Biochemist: The target is uL18, a protein of the large ribosomal subunit. Its sequence is: MLKKESRNELRKRKHARVRKKVFGTPERPRLCVFRSLKHIYAQIIDDTRGITLAAASTLSPEIRDRVGGKKNIEAARMVGQLIAEKAKERGITKVVFDRAGYKYHGRVAALADAAREGGLDF

The starting design is an 82-residue minibinder: QKLILEGPFAKGEYDKLMKKLSPKERKAFKLLKEEDGYYTQEVDKKIVKELRKIYKSILKKAKKVSEVSELMVMDILEQLQQ

This is the structural model for those sequences.
């Protein structure tokens, strides 16, 4: 009996293909997204050092109350706005976007659009 | 009966936090399987209450390490409430 590949396993395989083309440097770190069951996350990662330079999520204190436990398009936009603000505080303006094996659509696109509007160049 | 955890993972931040943990905390924290910016882990529902207590202690230390560490541990704690 063949085992069915889970949605997470499929996404991870797609992400591995994306990662062949996407690598974060100190000059242009990687803006990576993740969607859990209840939350949306963004990280800015320096892959040469394996460290996260900035992070934002629907759990972040700055937006948690306004999000109110939602994981919709507007919540995704709030995370995108916040990660852009945190990037600016740290002198980061250029990133390479990693859709992390998700389609560039819906919440992922909303996050990315808001990050661009907030000043991130990618 | 199992609870499945998943969320963001920052390798460098995980390593920094691990160094500050007690042996009991490290044992719990090591159960996370890292996968390029994410983690997954199955948790036996029988130990959820005990594990929550351990992660509350980890959260106090994570707040002193970094914002990223704090978010990662907060996410784990929220999932353990289910």
């Amino acid at each position: 009996m063949l085992k069915k590949e889970s949605r997470n396993e499929l996404r991870k395989r797609k992400h591995a293909r994306v990662r062949k083309k996407v690598f974060g440097t100190p000059e242009r770190p990687r803006l990576c997204v993740f969607r859990s069951l209840k939350h949306i996350y963004a990280q800015i990662i320096d892959d040469t050092r394996g460290i996260t330079l900035a992070a934002a999520s629907t759990l972040s204190p700055e937006i948690r109350d306004r999000v109110g436990g939602k994981k919709n398009i507007e919540a995704a936009r709030m995370v995108g706005q916040l990660i852009a603000e945190k990037a600016k505080e740290r002198g980061i303006t250029k990133v390479v976007f990693d859709r992390a094996g998700y389609k560039y659509h819906g919440r992922v696109a909303a996050l990315a659009d808001a990050a661009r509007e907030g000043g991130l160049d990618f | 009966q199992k609870l499945i955890l998943e969320g963001p993972f920052a390798k460098g931040e995980y390593d920094k936090l691990m160094k500050k943990l007690s042996p009991k905390e490290r044992k719990a924290f090591k159960l996370l399987k890292e996968e390029d910016g994410y983690y997954t882990q199955e948790v036996d529902k029988k130990i959820v209450k005990e594990l929550r207590k351990i992660y509350k202690s980890i959260l106090k230390k994570a707040k002193k390490v970094s914002e990223v560490s704090e978010l990662m541990v907060m996410d784990i704690l929220e999932q353990l409430q289910q």

Where does it sit?

Structural biologist: On the target's strands, around F34, Y41, Q43, T52 and A55, bordered by loop residue L59 and helical residues K86 and R90. All structures and binding outcomes here are computed, not measured.

Biochemist: Take each variant against its parent, the best design so far. Would binder mutation Y38F be a gain or a loss?

Structural biologist: Neither, by prediction, so the parent stays. The tyrosine in strand 3 rests against target R11, H15 and F34. Phenylalanine keeps those and adds target C32 and A100, so the hydroxyl seems dispensable.

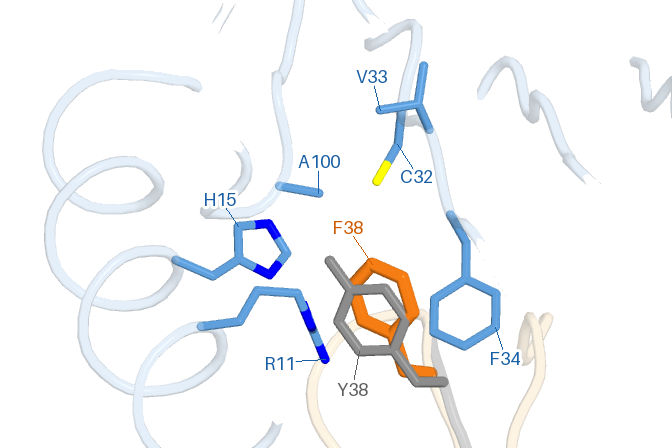
Y38F near target R11, H15 and F34, with the old side chain gray, the new one orange and target residues blue. Here and below, any dashes link polar atoms that lie close in one sampled model; the text counts only contacts that most of the models share.

Biochemist: Briefly, how does D75L change binding?

Structural biologist: It leaves predicted binding as is, and isn't kept. The aspartate in helix 4 hydrogen-bonds to target Y41. Leucine gives up that bond but lies against target H39, Y41 and L59, perhaps an even trade.

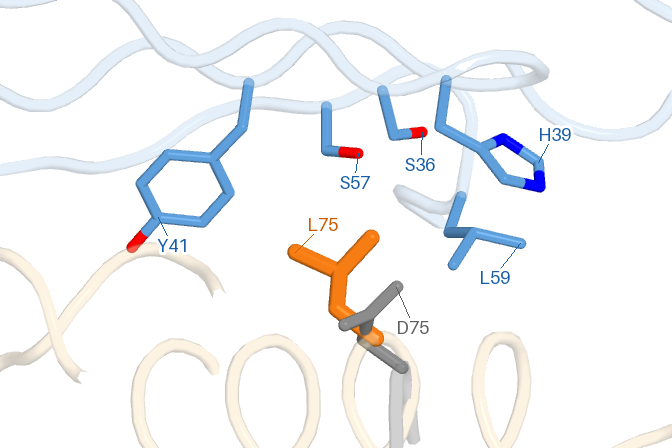
D75L near target H39, Y41 and L59.

Biochemist: Would dropping D75N mean missing a better binder?

Structural biologist: No, it is predicted to bind about the same, so it can go. Asparagine preserves the hydrogen bond to target Y41 and also touches L59. The negative charge appears unnecessary in this parent.

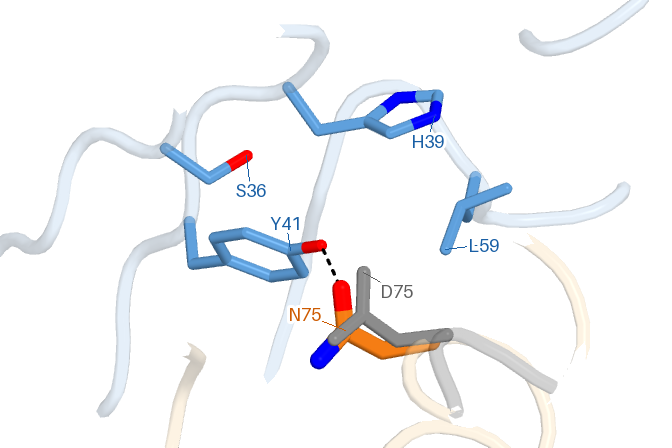
D75N near target Y41 and L59.

Biochemist: Is K45L bad news for binding?

Structural biologist: No, the prediction is neutral, and the parent stands. Neither side chain at this loop position steadily touches the target. Binder P8 picks up target F34, without evident benefit.

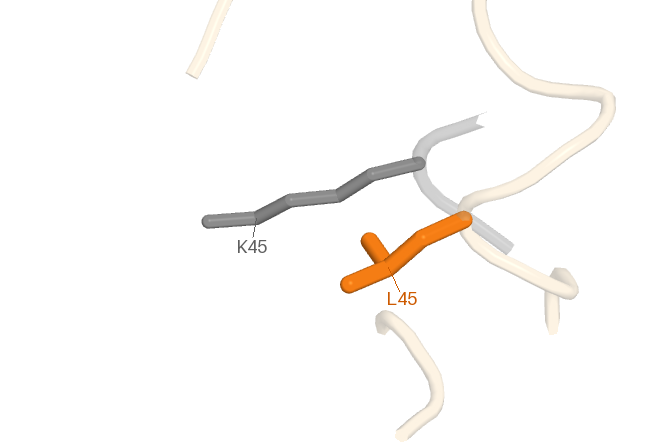
K45L, with no target residue close enough to draw.

Biochemist: What would you expect E6N to do to binding strength?

Structural biologist: Probably nothing, by prediction, so it isn't adopted. Glutamate and asparagine in strand 1 both lean on target F34, a contact that apparently needs no charge.

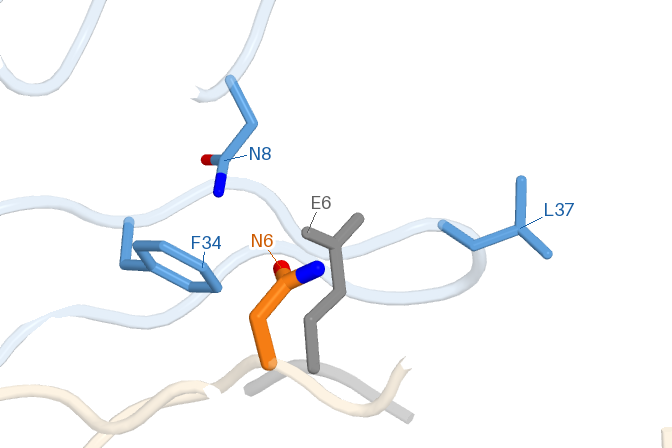
E6N near target N8, F34 and L37.

Biochemist: Does L71P retain, exceed or fall short of the parent's binding?

Structural biologist: It retains it in the model, and leucine stays. Leucine in helix 4 touches target A55 and L59, proline only L59. Proline usually strains a helix, but binder E13 gains a hydrogen bond to the target's T52 backbone, which may compensate.

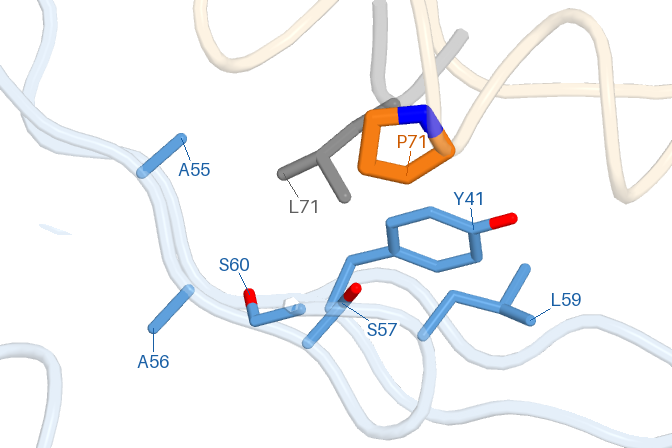
L71P near target A55 and L59.

Biochemist: Would Y38T+I47K be a gain or a loss?

Structural biologist: Neither is predicted, so the parent remains. The small threonine only grazes target R11 and F34, losing H15, while binder loop position 47 has no steady contact either way. Binder D36 also loses its salt bridge to target R30. This edge of the interface seems forgiving.

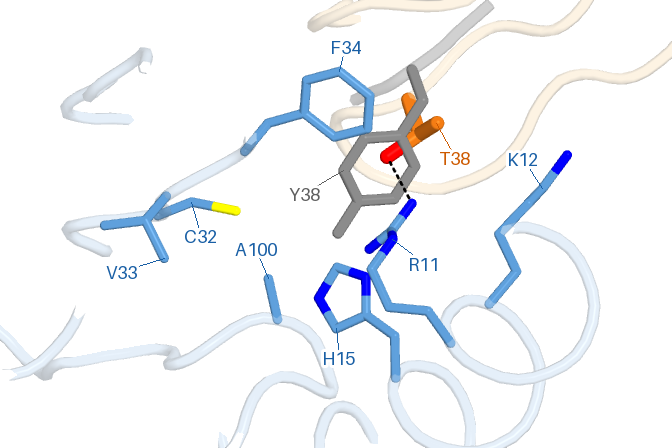
Y38T near target R11, H15 and F34.

Biochemist: How does P8L+E67Q change binding?

Structural biologist: Computed binding stays about level, and neither mutation is kept. In strand 1, leucine extends proline's contact with target Y41 to F34 and Q43. In helix 4, glutamine replaces salt bridges to target K86 and R90 with a hydrogen bond to K86, and removes a like-charge pairing with target E62. The binder shifts, and gains and losses may cancel.

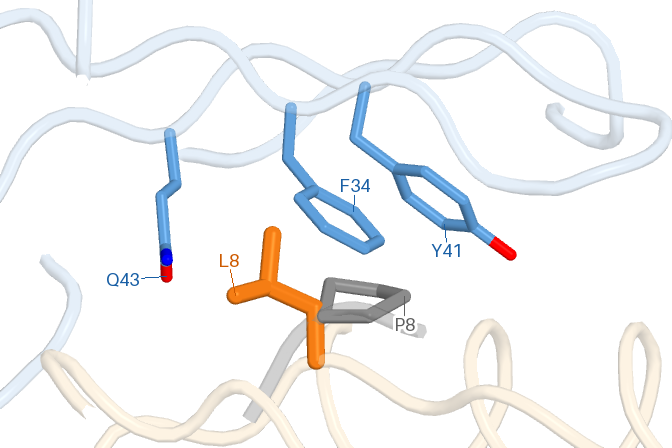
P8L near target F34, Y41 and Q43.

Biochemist: If I leave out E13D, do I miss a better binder?

Structural biologist: Yes, keep it; it is predicted to bind better and becomes the parent. Glutamate in helix 1 only brushes target T52. Aspartate hydrogen-bonds to that threonine's side chain and backbone, nestles against target I51, and makes a backbone-to-backbone bond with target G50. Being one carbon shorter probably lets it fit closely against this strand.

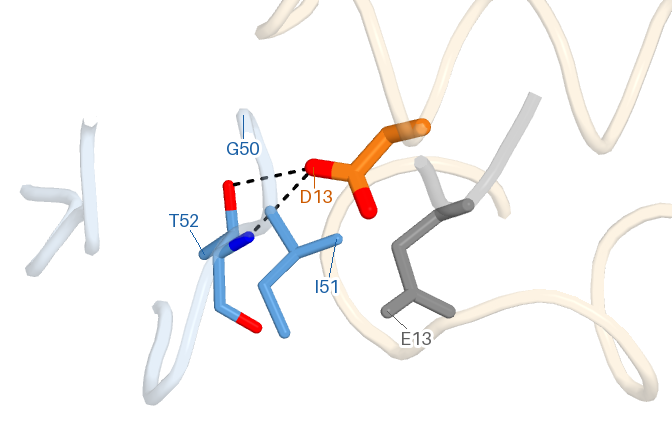
E13D near target G50, I51 and T52.

Biochemist: Is E6K+V68F bad news?

Structural biologist: No, predicted binding rises, making this the new parent. Valine in helix 4 touches target Q43, T52 and A55; the larger phenylalanine exchanges A55 for Y41. Binder K6 scarcely reaches target F34, which glutamate rested on, while binder M72 now meets it. The aromatic ring is a plausible cause, but this pair alone can't assign credit.

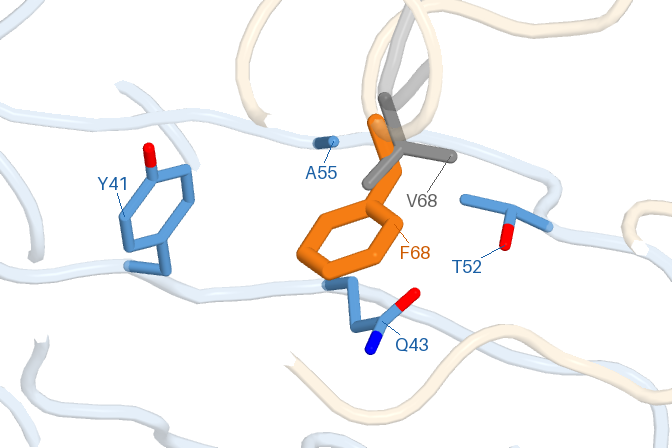
V68F near target Y41, Q43, T52 and A55.

Biochemist: What do you expect D13E to do, if anything?

Structural biologist: Weaken predicted binding greatly, so aspartate stays. The hydrogen bonds to target G50 and T52 vanish, glutamate finds no steady partner, and the binder shifts. The charge is identical, which points to side-chain length.

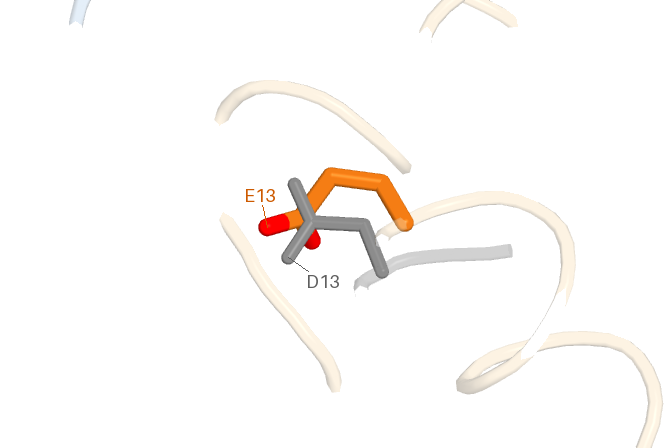
D13E, with the old binder laid onto the new pose and no target residue close enough to draw.

Biochemist: Does D13V+D75N match, exceed or fall short of the parent?

Structural biologist: It falls far short in the prediction and is set aside. Valine loses aspartate's hold on target G50, I51 and T52. Asparagine still touches target Y41, but the hydrogen bonds to it and to target S36 disappear as the binder moves. I suspect valine, whose side chain can't hydrogen-bond, although D75N was neutral alone only in an earlier parent.

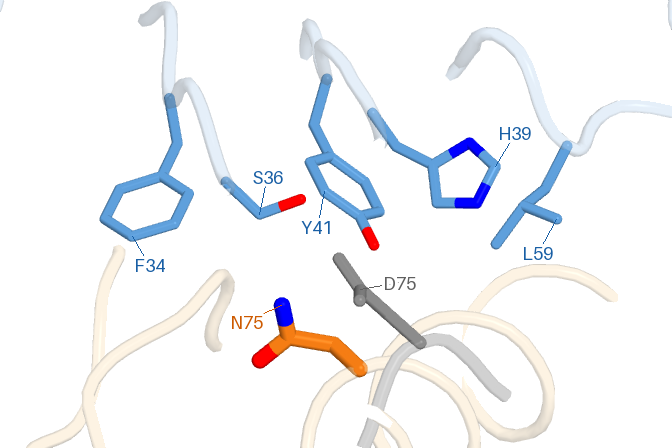
D75N near target S36, Y41 and L59.

Biochemist: Is A10F a gain or a loss?

Structural biologist: A predicted gain, and it is carried forward. This loop alanine touches target G50 and I51, and phenylalanine also reaches Q43 and I45, probably burying more nonpolar surface. The binder resettles, and its G12 and D13 lose their backbone bonds to target G50, so those seem expendable.

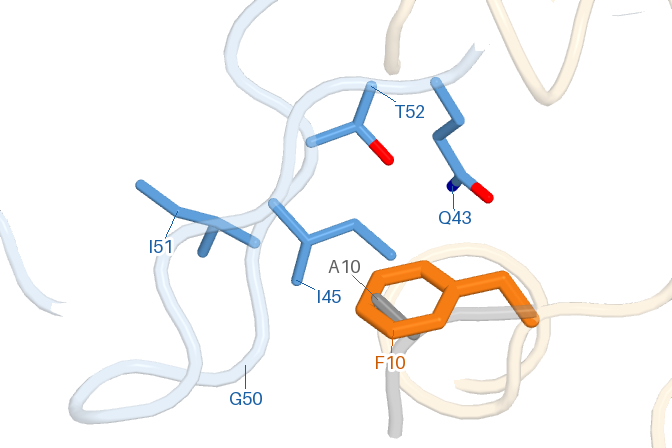
A10F near target Q43, I45, G50 and I51.

Biochemist: What does F10W+E67K do?

Structural biologist: It erodes modelled binding, so the parent stands. Tryptophan keeps target I45, G50 and I51 but loses Q43. Lysine forfeits the salt bridges to target K86 and R90 and a hydrogen bond to the A55 backbone, and puts a positive charge beside K86. Repulsion, the bulkier ring or both could be responsible.

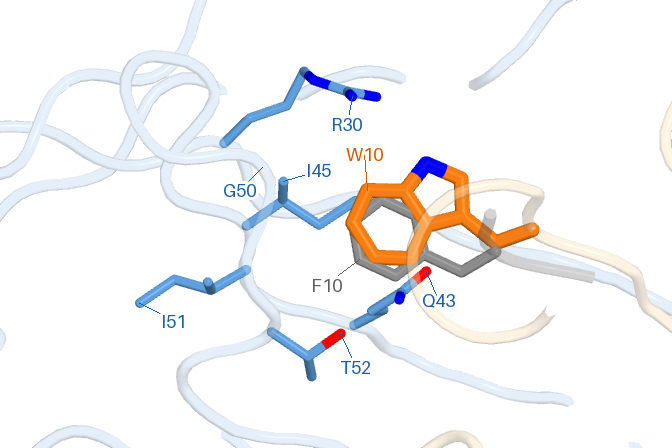
F10W near target Q43, I45, G50 and I51.

Biochemist: Would skipping K6G+V48L cost me a better binder?

Structural biologist: No, drop it; predicted binding declines sharply. Neither position, in strand 1 and helix 3, steadily touches the target before or after. Binder E67 and L71 lose packing against target A55 and S60 respectively, which hardly explains so large a fall. Glycine may loosen the strand, or leucine crowd the fold.

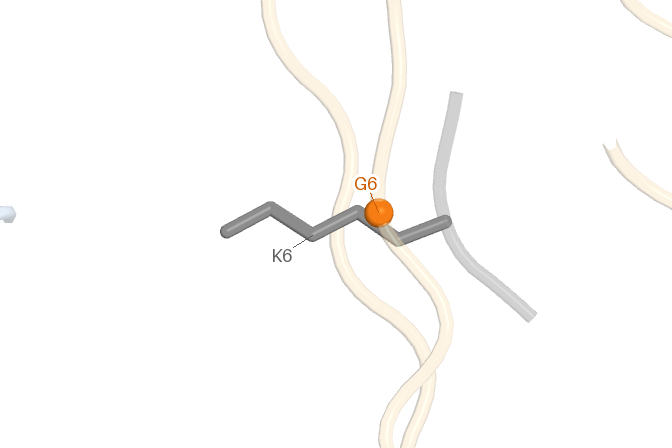
K6G, with no target residue close enough to draw.

Biochemist: Frankly, is G7F bad news?

Structural biologist: Yes, predicted binding suffers, and glycine stays. Neither residue at this strand 1 position has a steady target contact. Binder F68 gains target F34 and Y41, while binder E67 loses packing against target A55 and K86. The added bulk may act indirectly, but the contacts don't settle it.

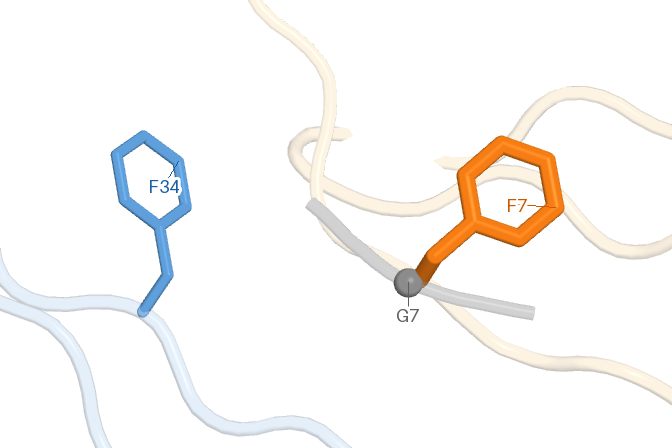
G7F near target F34.

Biochemist: What would F68V do to binding strength?

Structural biologist: I'd expect it to weaken binding greatly, so phenylalanine is kept. Valine still touches target T52 and A55 but no longer reaches Q43. This reversal isolates binder position 68 and suggests that the ring's reach across the strands matters.

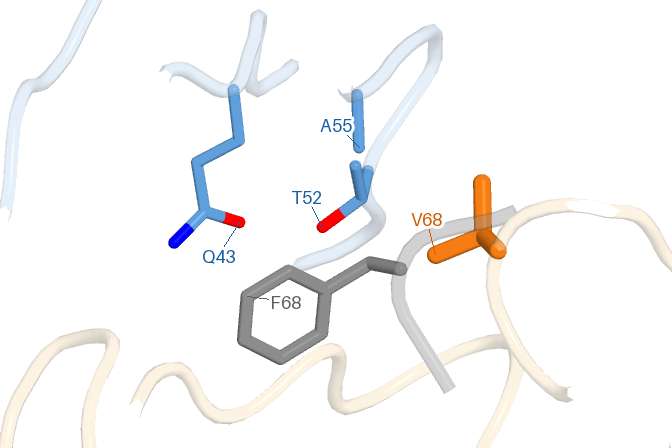
F68V near target Q43, T52 and A55.

Biochemist: Which design is best overall?

Structural biologist: E6K+A10F+E13D+V68F, predicted to bind far better than the start, with a confidently modelled interface: QKLILKGPFFKGDYDKLMKKLSPKERKAFKLLKEEDGYYTQEVDKKIVKELRKIYKSILKKAKKVSEFSELMVMDILEQLQQ

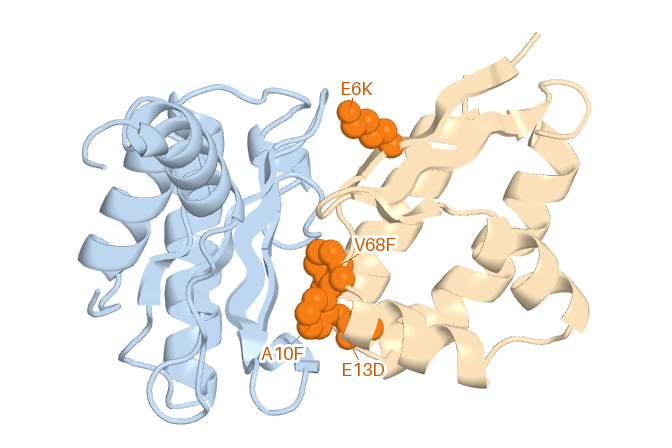
The final complex, with the target pale blue, the binder pale orange and side chains that differ from the start as orange spheres.

Biochemist: So what does this target want from a binder?

Structural biologist: The predictions favor phenylalanine at binder position 10, over target Q43, I45, G50 and I51, and another at 68, over target Q43, T52 and A55. They also favor a short aspartate at binder position 13, hydrogen-bonded to target T52.

Around those, binder E67 pairs with target K86 and R90, binder P8 covers target F34 and Y41, binder L71 and M74 lie against target L59, and binder D75 hydrogen-bonds to target Y41. Binder positions 38, 71 and 75 look tolerant, at least in the starting design.

The predictions argue against glutamate at binder position 13, smaller side chains such as alanine at 10 or valine at 68, and phenylalanine at 7. Valine at 13, tryptophan at 10, lysine at 67, glycine at 6 and leucine at 48 also deserve caution, though each appears only alongside another mutation.